Q: The target is the cell shape determination protein CcmA from Bacteroidota: MKKKVGVMADSPDRLNVIVEGSKIIGDFIAESNVRIDGEIQGNVSSSAKIVIGQTGTITGNLICADADVEGRIEGTLKVEGLLTLRSKAKVTGEIVTAKIQIEEGAEFSGQCKMSNFSSETATSRSKENSLQEDVVY

The starting nanobody is: EVQLVESGGGLVQPGRSLTLSCAASGFISDSDIMGWYRQAPGKQRELVAAILEVVTIYADSVKGRFTISRDNAKNSIYLQMNSLRPEDTALYYCARERWTRSSGWSVVWGQGTQVTVSS

In silico complex, binder last:
Amino acid sequence: MKKKVGVMADSPDRLNVIVEGSKIIGDFIAESNVRIDGEIQGNVSSSAKIVIGQTGTITGNLICADADVEGRIEGTLKVEGLLTLRSKAKVTGEIVTAKIQIEEGAEFSGQCKMSNFSSETATSRSKENSLQEDVVY
Amino acid sequence: EVQLVESGGGLVQPGRSLTLSCAASGFISDSDIMGWYRQAPGKQRELVAAILEVVTIYADSVKGRFTISRDNAKNSIYLQMNSLRPEDTALYYCARERWTRSSGWSVVWGQGTQVTVSS
Repeated sequence: MKKKVGVMADSPDRLNVIVEGSKIIGDFIAESNVRIDGEIQGNVSSSAKIVIGQTGTITGNLICADADVEGRIEGTLKVEGLLTLRSKAKVTGEIVTAKIQIEEGAEFSGQCKMSNFSSETATSRSKENSLQEDVVY
Repeated sequence: EVQLVESGGGLVQPGRSLTLSCAASGFISDSDIMGWYRQAPGKQRELVAAILEVVTIYADSVKGRFTISRDNAKNSIYLQMNSLRPEDTALYYCARERWTRSSGWSVVWGQGTQVTVSS
């Protein structure tokens, strides 16, 4: 029986931080939460949450599970779940997200398209009317 | 100049599976967002799944049932669709999305492949 190869390198409770003054030209790929207070010219992707601090800037594309933006993004933002634009956020480009919260003062220029929200397939709420009783209420 | 050609659509019964393929002619960068969108009659085109590098996202309605994947050697993108439902009936489009500082956002669409789920 083969051993599992590898240990989870990153856990969702870990945080990668790109501190103010840092600059990355290239792609940043993570499985962890990410906080960006520096500059990235390229793509940023995480299977967890990305936070763009007030000093953070992204020029490129961003894919993540959830996002919280205080800083600046020029490009495309695809968020699986919740995108929050804080009051000083500046986003130019295209947004696709399931849910969006926008604080007063946030600036957005471009297009925002909502992905299909959870449409729970309407599970029939038929009470199992086992030939037992109809429930009368 | 890149062209995307979808294939693999068809008529299937509920609960069955299909695999859609998208072959790209021309260069697709690892930095491009590749995606599958769908449009049902009378509805707006909606995101189904997207992939950037190794990170994937899905619409809630397909999460757990659909899987996007990318094969750079074949210059192709796939959508595995399991447990298909009548609500999945739509024209499915492959898309390449690219952002550059000089050109801004751009998208290339395929022509689409029809998926029909009905008994």

A: All structures and binding effects here are computed estimates, with no experimental testing behind them.

Q: What do the binder replacements Ser31Ala, Glu97Arg and Arg101Met do?

A: Ser31 hydrogen-bonds to target Asp27 and Asn43, Glu97 forms a salt bridge with target Lys78, and Arg101 grazes target Gln41. Predicted binding is reduced, so the starting design remains the incumbent, the best so far. No reliable pose emerges, but Arg97 may repel the lysine that glutamate attracts.

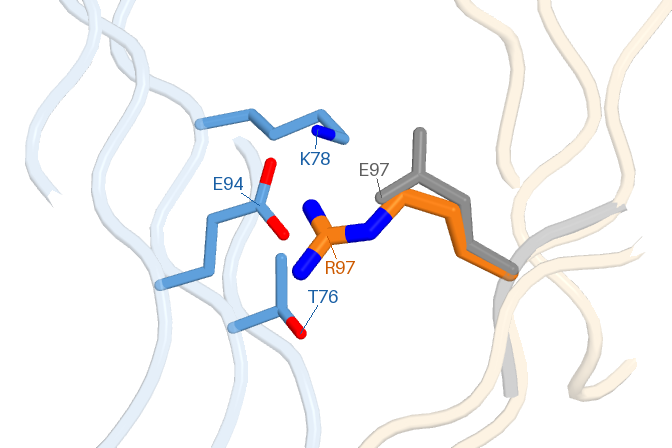
Glu97Arg is overlaid on the starting pose near target Thr76, Lys78 and Glu94, with the old side chain gray, the new orange and the target blue. In every panel, a dashed line is a polar contact in that particular model; some don't hold up in repeat predictions, and the text doesn't count them.

Q: What about Glu53Asn, Arg101His and Trp105Arg?

A: Glu53 lies against target Ile29, near the similarly charged Asp27. Arg101 grazes target Gln41, and Trp105 rests on target Thr76. Predicted binding is greatly improved, making this variant the incumbent. In a shifted pose, Asn53 hydrogen-bonds to target Ser45, His101 has no steady contact, and Arg105 hydrogen-bonds to target Thr76 and pairs with target Glu94. Better charge matching probably helps, though no replacement is isolated.

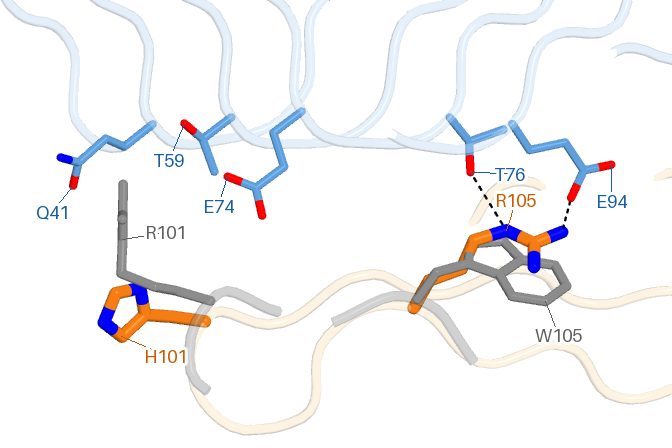
Trp105Arg and Arg101His appear with target Gln41, Thr76 and Glu94.

Q: And Ser31Trp with Ile33Asn?

A: Ser31 bonds to target Asp27 and Asn43, while Ile33 sits against target Asn61, Ile63 and Lys78. The pair sharply reduces predicted binding and leaves the pose uncertain. Tryptophan may crowd its site, and asparagine may sacrifice nonpolar contact.

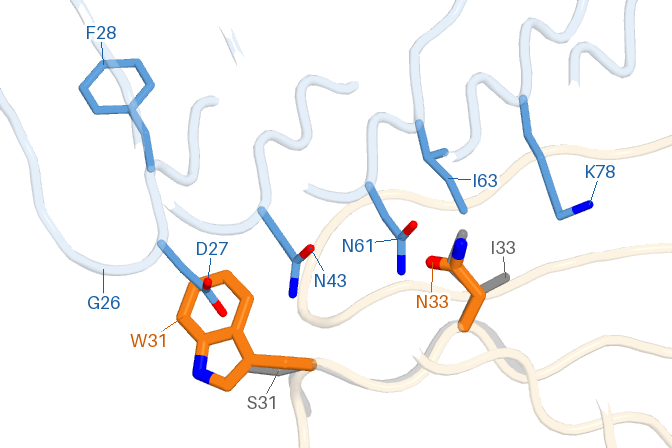
Ser31Trp and Ile33Asn are overlaid on the earlier pose near target Asp27, Asn43 and Ile63.

Q: How do Ile33Val, Asn53Arg and Arg98Gly fare?

A: Ile33 touches target Asn61, Ile63 and Lys78, Asn53 meets target Ile29 and Ser45, and Arg98 brushes Asn61. Predicted binding is greatly reduced. Val33 no longer reaches Lys78, and Arg53 lacks the Ser45 hydrogen bond. Those losses may matter, and glycine may loosen the binder's CDR3 loop.

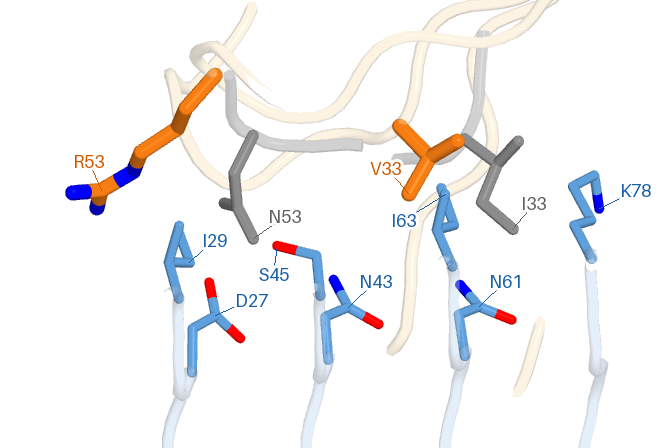
Ile33Val and Asn53Arg appear with target Ile29, Ser45, Ile63 and Lys78.

Q: What happens with Ile33Tyr and Leu52Asp?

A: Ile33 in CDR1 and Leu52 in CDR2 both contact target Ile63, and Leu52 also covers target Asn43 and Ser45. Here predicted binding is much reduced, with no dependable pose. Burying a charge beside Ile63 is probably costly, and tyrosine may be too large.

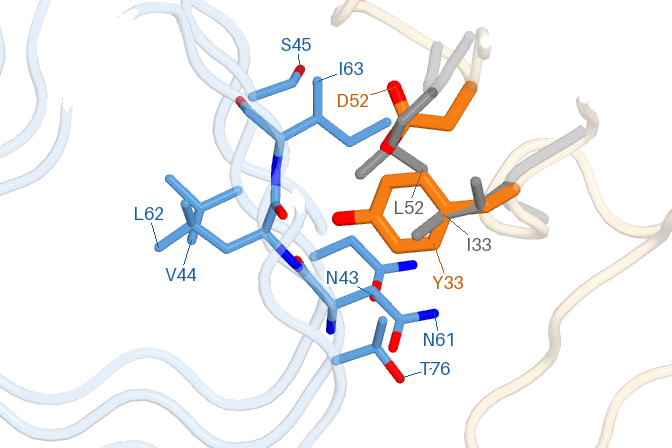
Leu52Asp and Ile33Tyr are overlaid on the earlier pose near target Asn43, Ser45 and Ile63.

Q: And Tyr58Arg with Glu97Gln?

A: Tyr58's backbone bonds to target Glu80. Glu97 pairs with target Lys78 but also lies near target Glu94. This variant strongly reduces predicted binding and cannot be placed reliably. Losing the salt bridge may outweigh any relief from Glu94's repulsion, although Arg58 could share the blame.

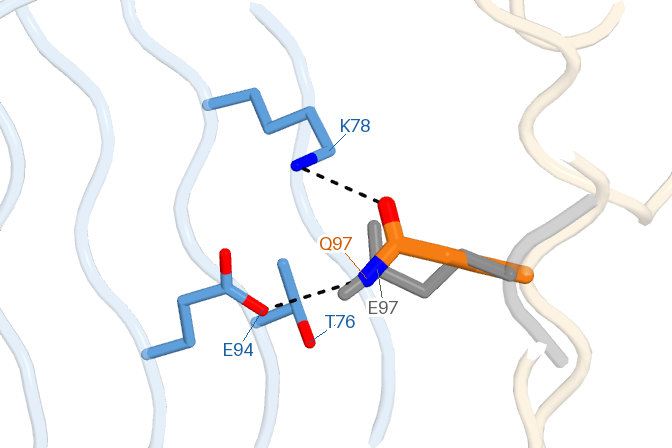
Glu97Gln appears with target Thr76, Lys78 and Glu94.

Q: What do Asn53Tyr and Trp99Tyr do?

A: Asn53 contacts target Ile29 and Ser45, and Trp99 lies over target Thr59 and Gly60. Predicted binding is improved, and both replacements join the incumbent. Tyr53 rests on target Asp27 and Ile29 and hydrogen-bonds to Asp27. Tyr99 adds contact with target Gly42 and a backbone hydrogen bond to target Asn43. These gains apparently outweigh losing binder Ser31's bond to Asp27 and binder Arg105's salt bridge.

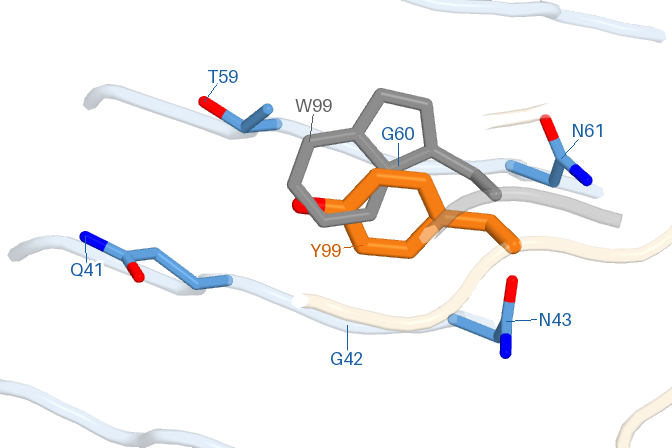
Trp99Tyr appears with target Gly42, Asn43, Thr59 and Gly60.

Q: How about Ala59Val, Glu97Thr and Tyr99Gln?

A: Ala59 skims target Ser115, Glu97 pairs with target Lys78, and Tyr99 covers target Gly42, Thr59 and Gly60. Together they greatly reduce predicted binding. The pose is unresolved, but removing both the charge and a flat ring suited to exposed glycine backbone is a plausible cause.

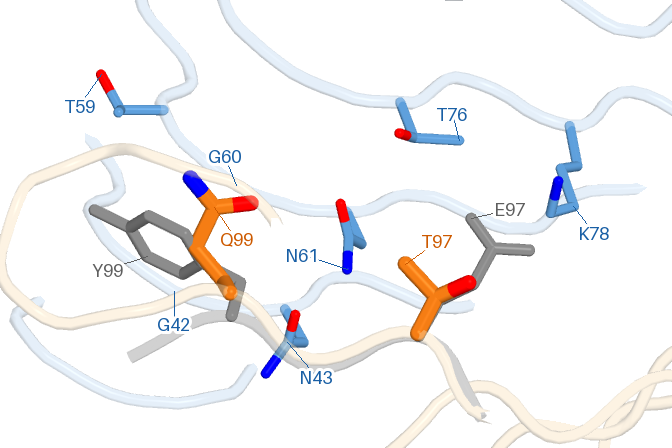
Tyr99Gln and Glu97Thr are overlaid on the earlier pose near target Gly42, Gly60 and Lys78.

Q: And Ser31Arg, Tyr53His and Ala59Leu?

A: Ser31 has a backbone bond to target Asn43, Tyr53 meets target Asp27 and Ile29, and Ala59 skims target Ser115. Predicted binding is essentially unchanged, so the incumbent stays. Arg31 forms a salt bridge with Asp27, His53 bonds to target Asp27 and Ser45, and Leu59 leans on Ser115. However, the pose shifts and binder Tyr99 leaves target Gly42 and Asn43, perhaps cancelling the gains.

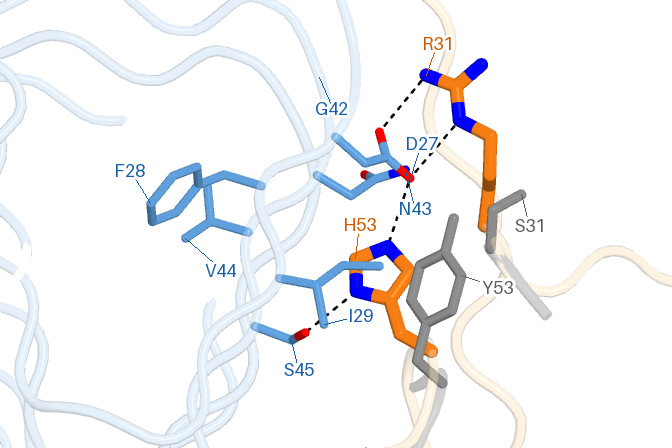
Tyr53His and Ser31Arg appear with target Asp27, Ile29, Asn43 and Ser45.

Q: What comes of Ile33Thr and Tyr58Phe?

A: Ile33 touches target Asn61, Ile63 and Lys78, and Tyr58's backbone bonds to target Glu80. With predicted binding improved, this variant becomes the incumbent. Thr33 keeps only the Lys78 contact, Phe58 retains the backbone bond, and binder Val55 now reaches Ile63. A smaller residue at 33 may let CDR2 settle closer, but the contacts do not clearly explain the gain.

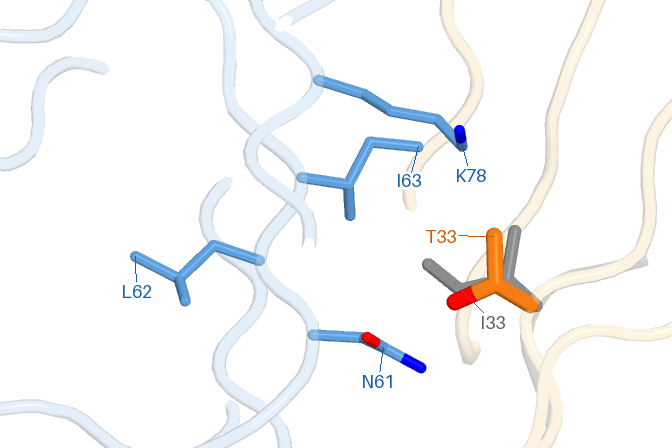
Ile33Thr appears with target Asn61, Ile63 and Lys78.

Q: What about Ala50Val with Leu52Arg?

A: Ala50 lightly contacts target Ile63 and Lys78, and Leu52 covers target Asn43, Ser45 and Ile63. Predicted binding is sharply reduced, and no trustworthy pose results. This snug patch probably has little room for extra bulk or a buried charge.

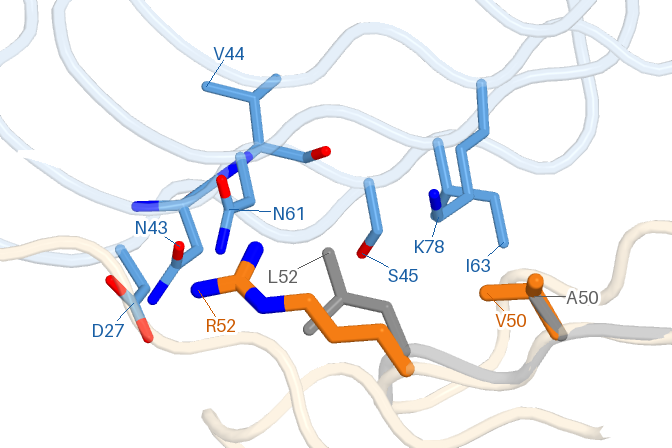
Leu52Arg and Ala50Val are overlaid on the earlier pose near target Asn43, Ser45, Ile63 and Lys78.

Q: How do Tyr53Trp, Arg98Val and Arg105Thr fare?

A: Tyr53 meets target Asp27 and Ile29, Arg98 brushes target Asn61, and Arg105 contacts target Gly75 and Thr76. The variant greatly reduces predicted binding. Trp53 keeps tyrosine's contacts and Thr105 still bonds to Thr76, but Gly75 is released. Binder Val55 also loses target Ile63, and binder Tyr99 loses target Gly42. Looser packing may contribute, as may removing positive charge near target Glu94.

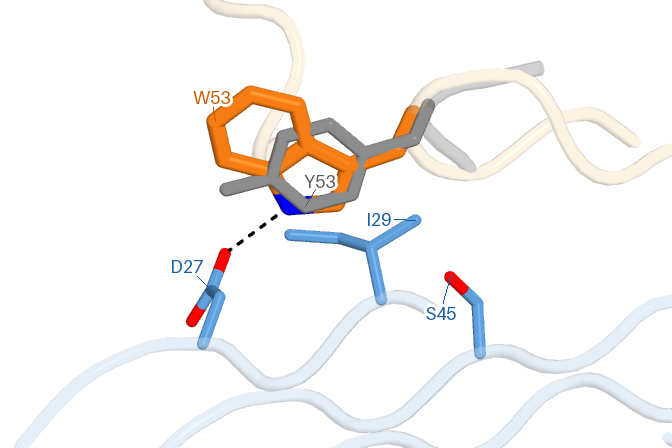
Tyr53Trp appears with target Asp27, Ile29 and Ser45.

Q: And Thr33Phe, Tyr53Phe and Phe58Tyr?

A: Thr33 touches target Lys78, Tyr53 hydrogen-bonds to target Asp27, and Phe58's backbone bonds to target Glu80. Predicted binding is much reduced. Tyr58 keeps that backbone bond, Phe33 spreads across target Asn61 to Ile63 and Thr76, and Phe53 gains target Asn43 and Ser45 but cannot bond to Asp27. More contact need not mean a better fit: crowding and the missing hydroxyl may both cost.

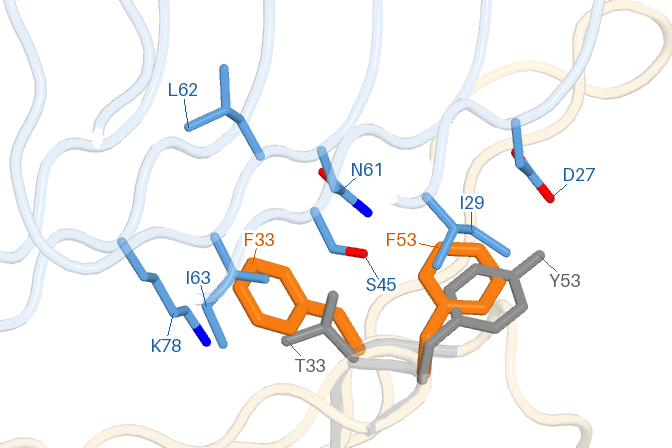
Tyr53Phe and Thr33Phe appear with target Asp27, Ile29, Ile63 and Lys78.

Q: What do Thr33Tyr, Ile51Ala and His101Asn do?

A: Thr33 touches target Lys78 and Ile51 grazes target Ile63. In this incumbent, His101 rests on target Ile25 and hydrogen-bonds to target Gln41. These replacements strongly reduce predicted binding and leave the pose in doubt. Bulk at 33, weaker support for CDR2 and loss of histidine's contacts are all possible causes.

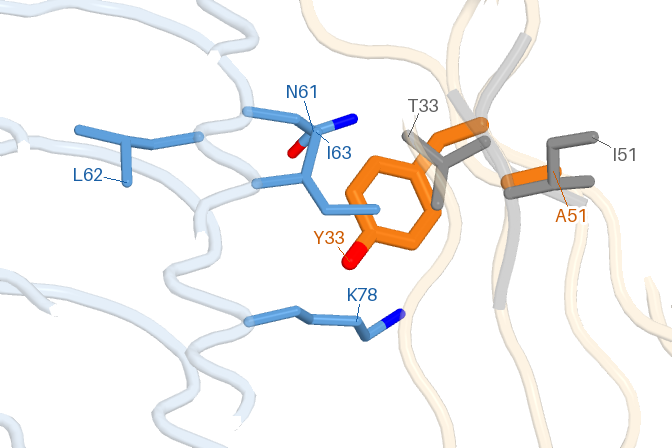
Thr33Tyr and Ile51Ala appear with target Asn61, Ile63 and Lys78.

Q: How about Tyr53Leu with Thr100Ser?

A: Tyr53 meets target Asp27 and Ile29, while Thr100 has no consistent partner. Predicted binding is greatly reduced. Leu53 touches both residues and target Ser45, but makes no hydrogen bond. Although binder Ser31 regains its Asp27 bond, binder Tyr99 loses target Gly42 and Asn43, suggesting that the polar ring at 53 helps position the wider interface.

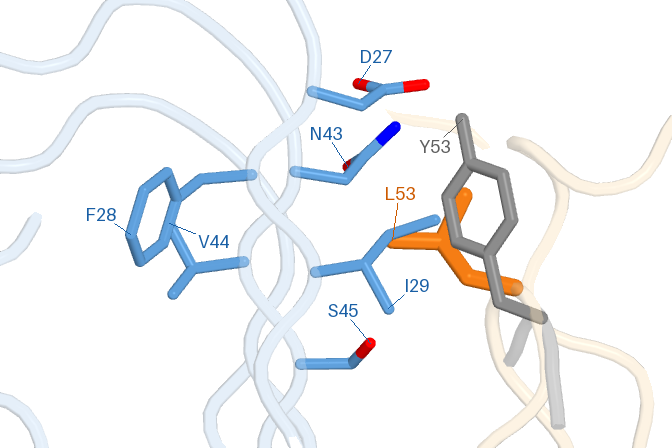
Tyr53Leu appears with target Asp27, Ile29 and Ser45.

Q: Which design is best overall?

A: It carries Ile33Thr, Glu53Tyr, Tyr58Phe, Trp99Tyr, Arg101His and Trp105Arg, and its predicted binding is greatly improved over the start, with a confidently modeled interface: EVQLVESGGGLVQPGRSLTLSCAASGFISDSDTMGWYRQAPGKQRELVAAILYVVTIFADSVKGRFTISRDNAKNSIYLQMNSLRPEDTALYYCARERYTHSSGRSVVWGQGTQVTVSS

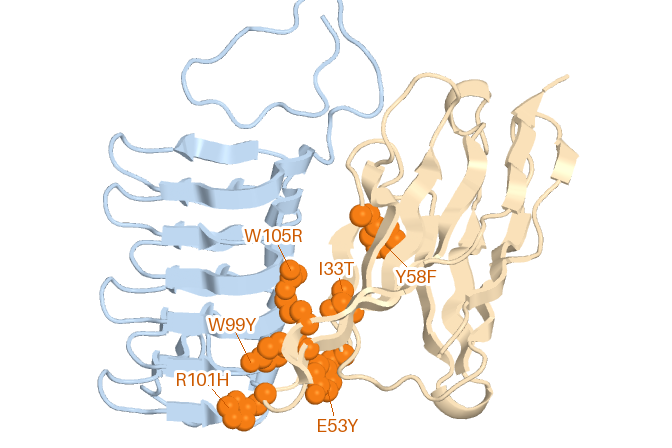
The whole complex shows the target in pale blue and the binder in pale orange, with side chains that differ from the start as orange spheres.

Q: What does this target want from a binder?

A: The predictions favor a compact nonpolar center, with binder Leu52, Val55 and Ile57 around target Ile63 and a small threonine at 33. Around it, they favor a hydrogen-bonding ring at binder position 53 for target Asp27 and Ile29, tyrosine at 99 over target Gly42 and Gly60, histidine at 101 by target Gln41, and arginine at 105 by target Gly75 and Thr76. They also favor keeping binder Glu97 paired with target Lys78, while binder Lys63 and the backbone of Phe58 hold target Glu80.

They disfavor charge at binder position 52, aromatic bulk at 33, an acid or a purely nonpolar side chain at 53, and loss of the acid at 97. Because every variant combines replacements, each preference remains an inference.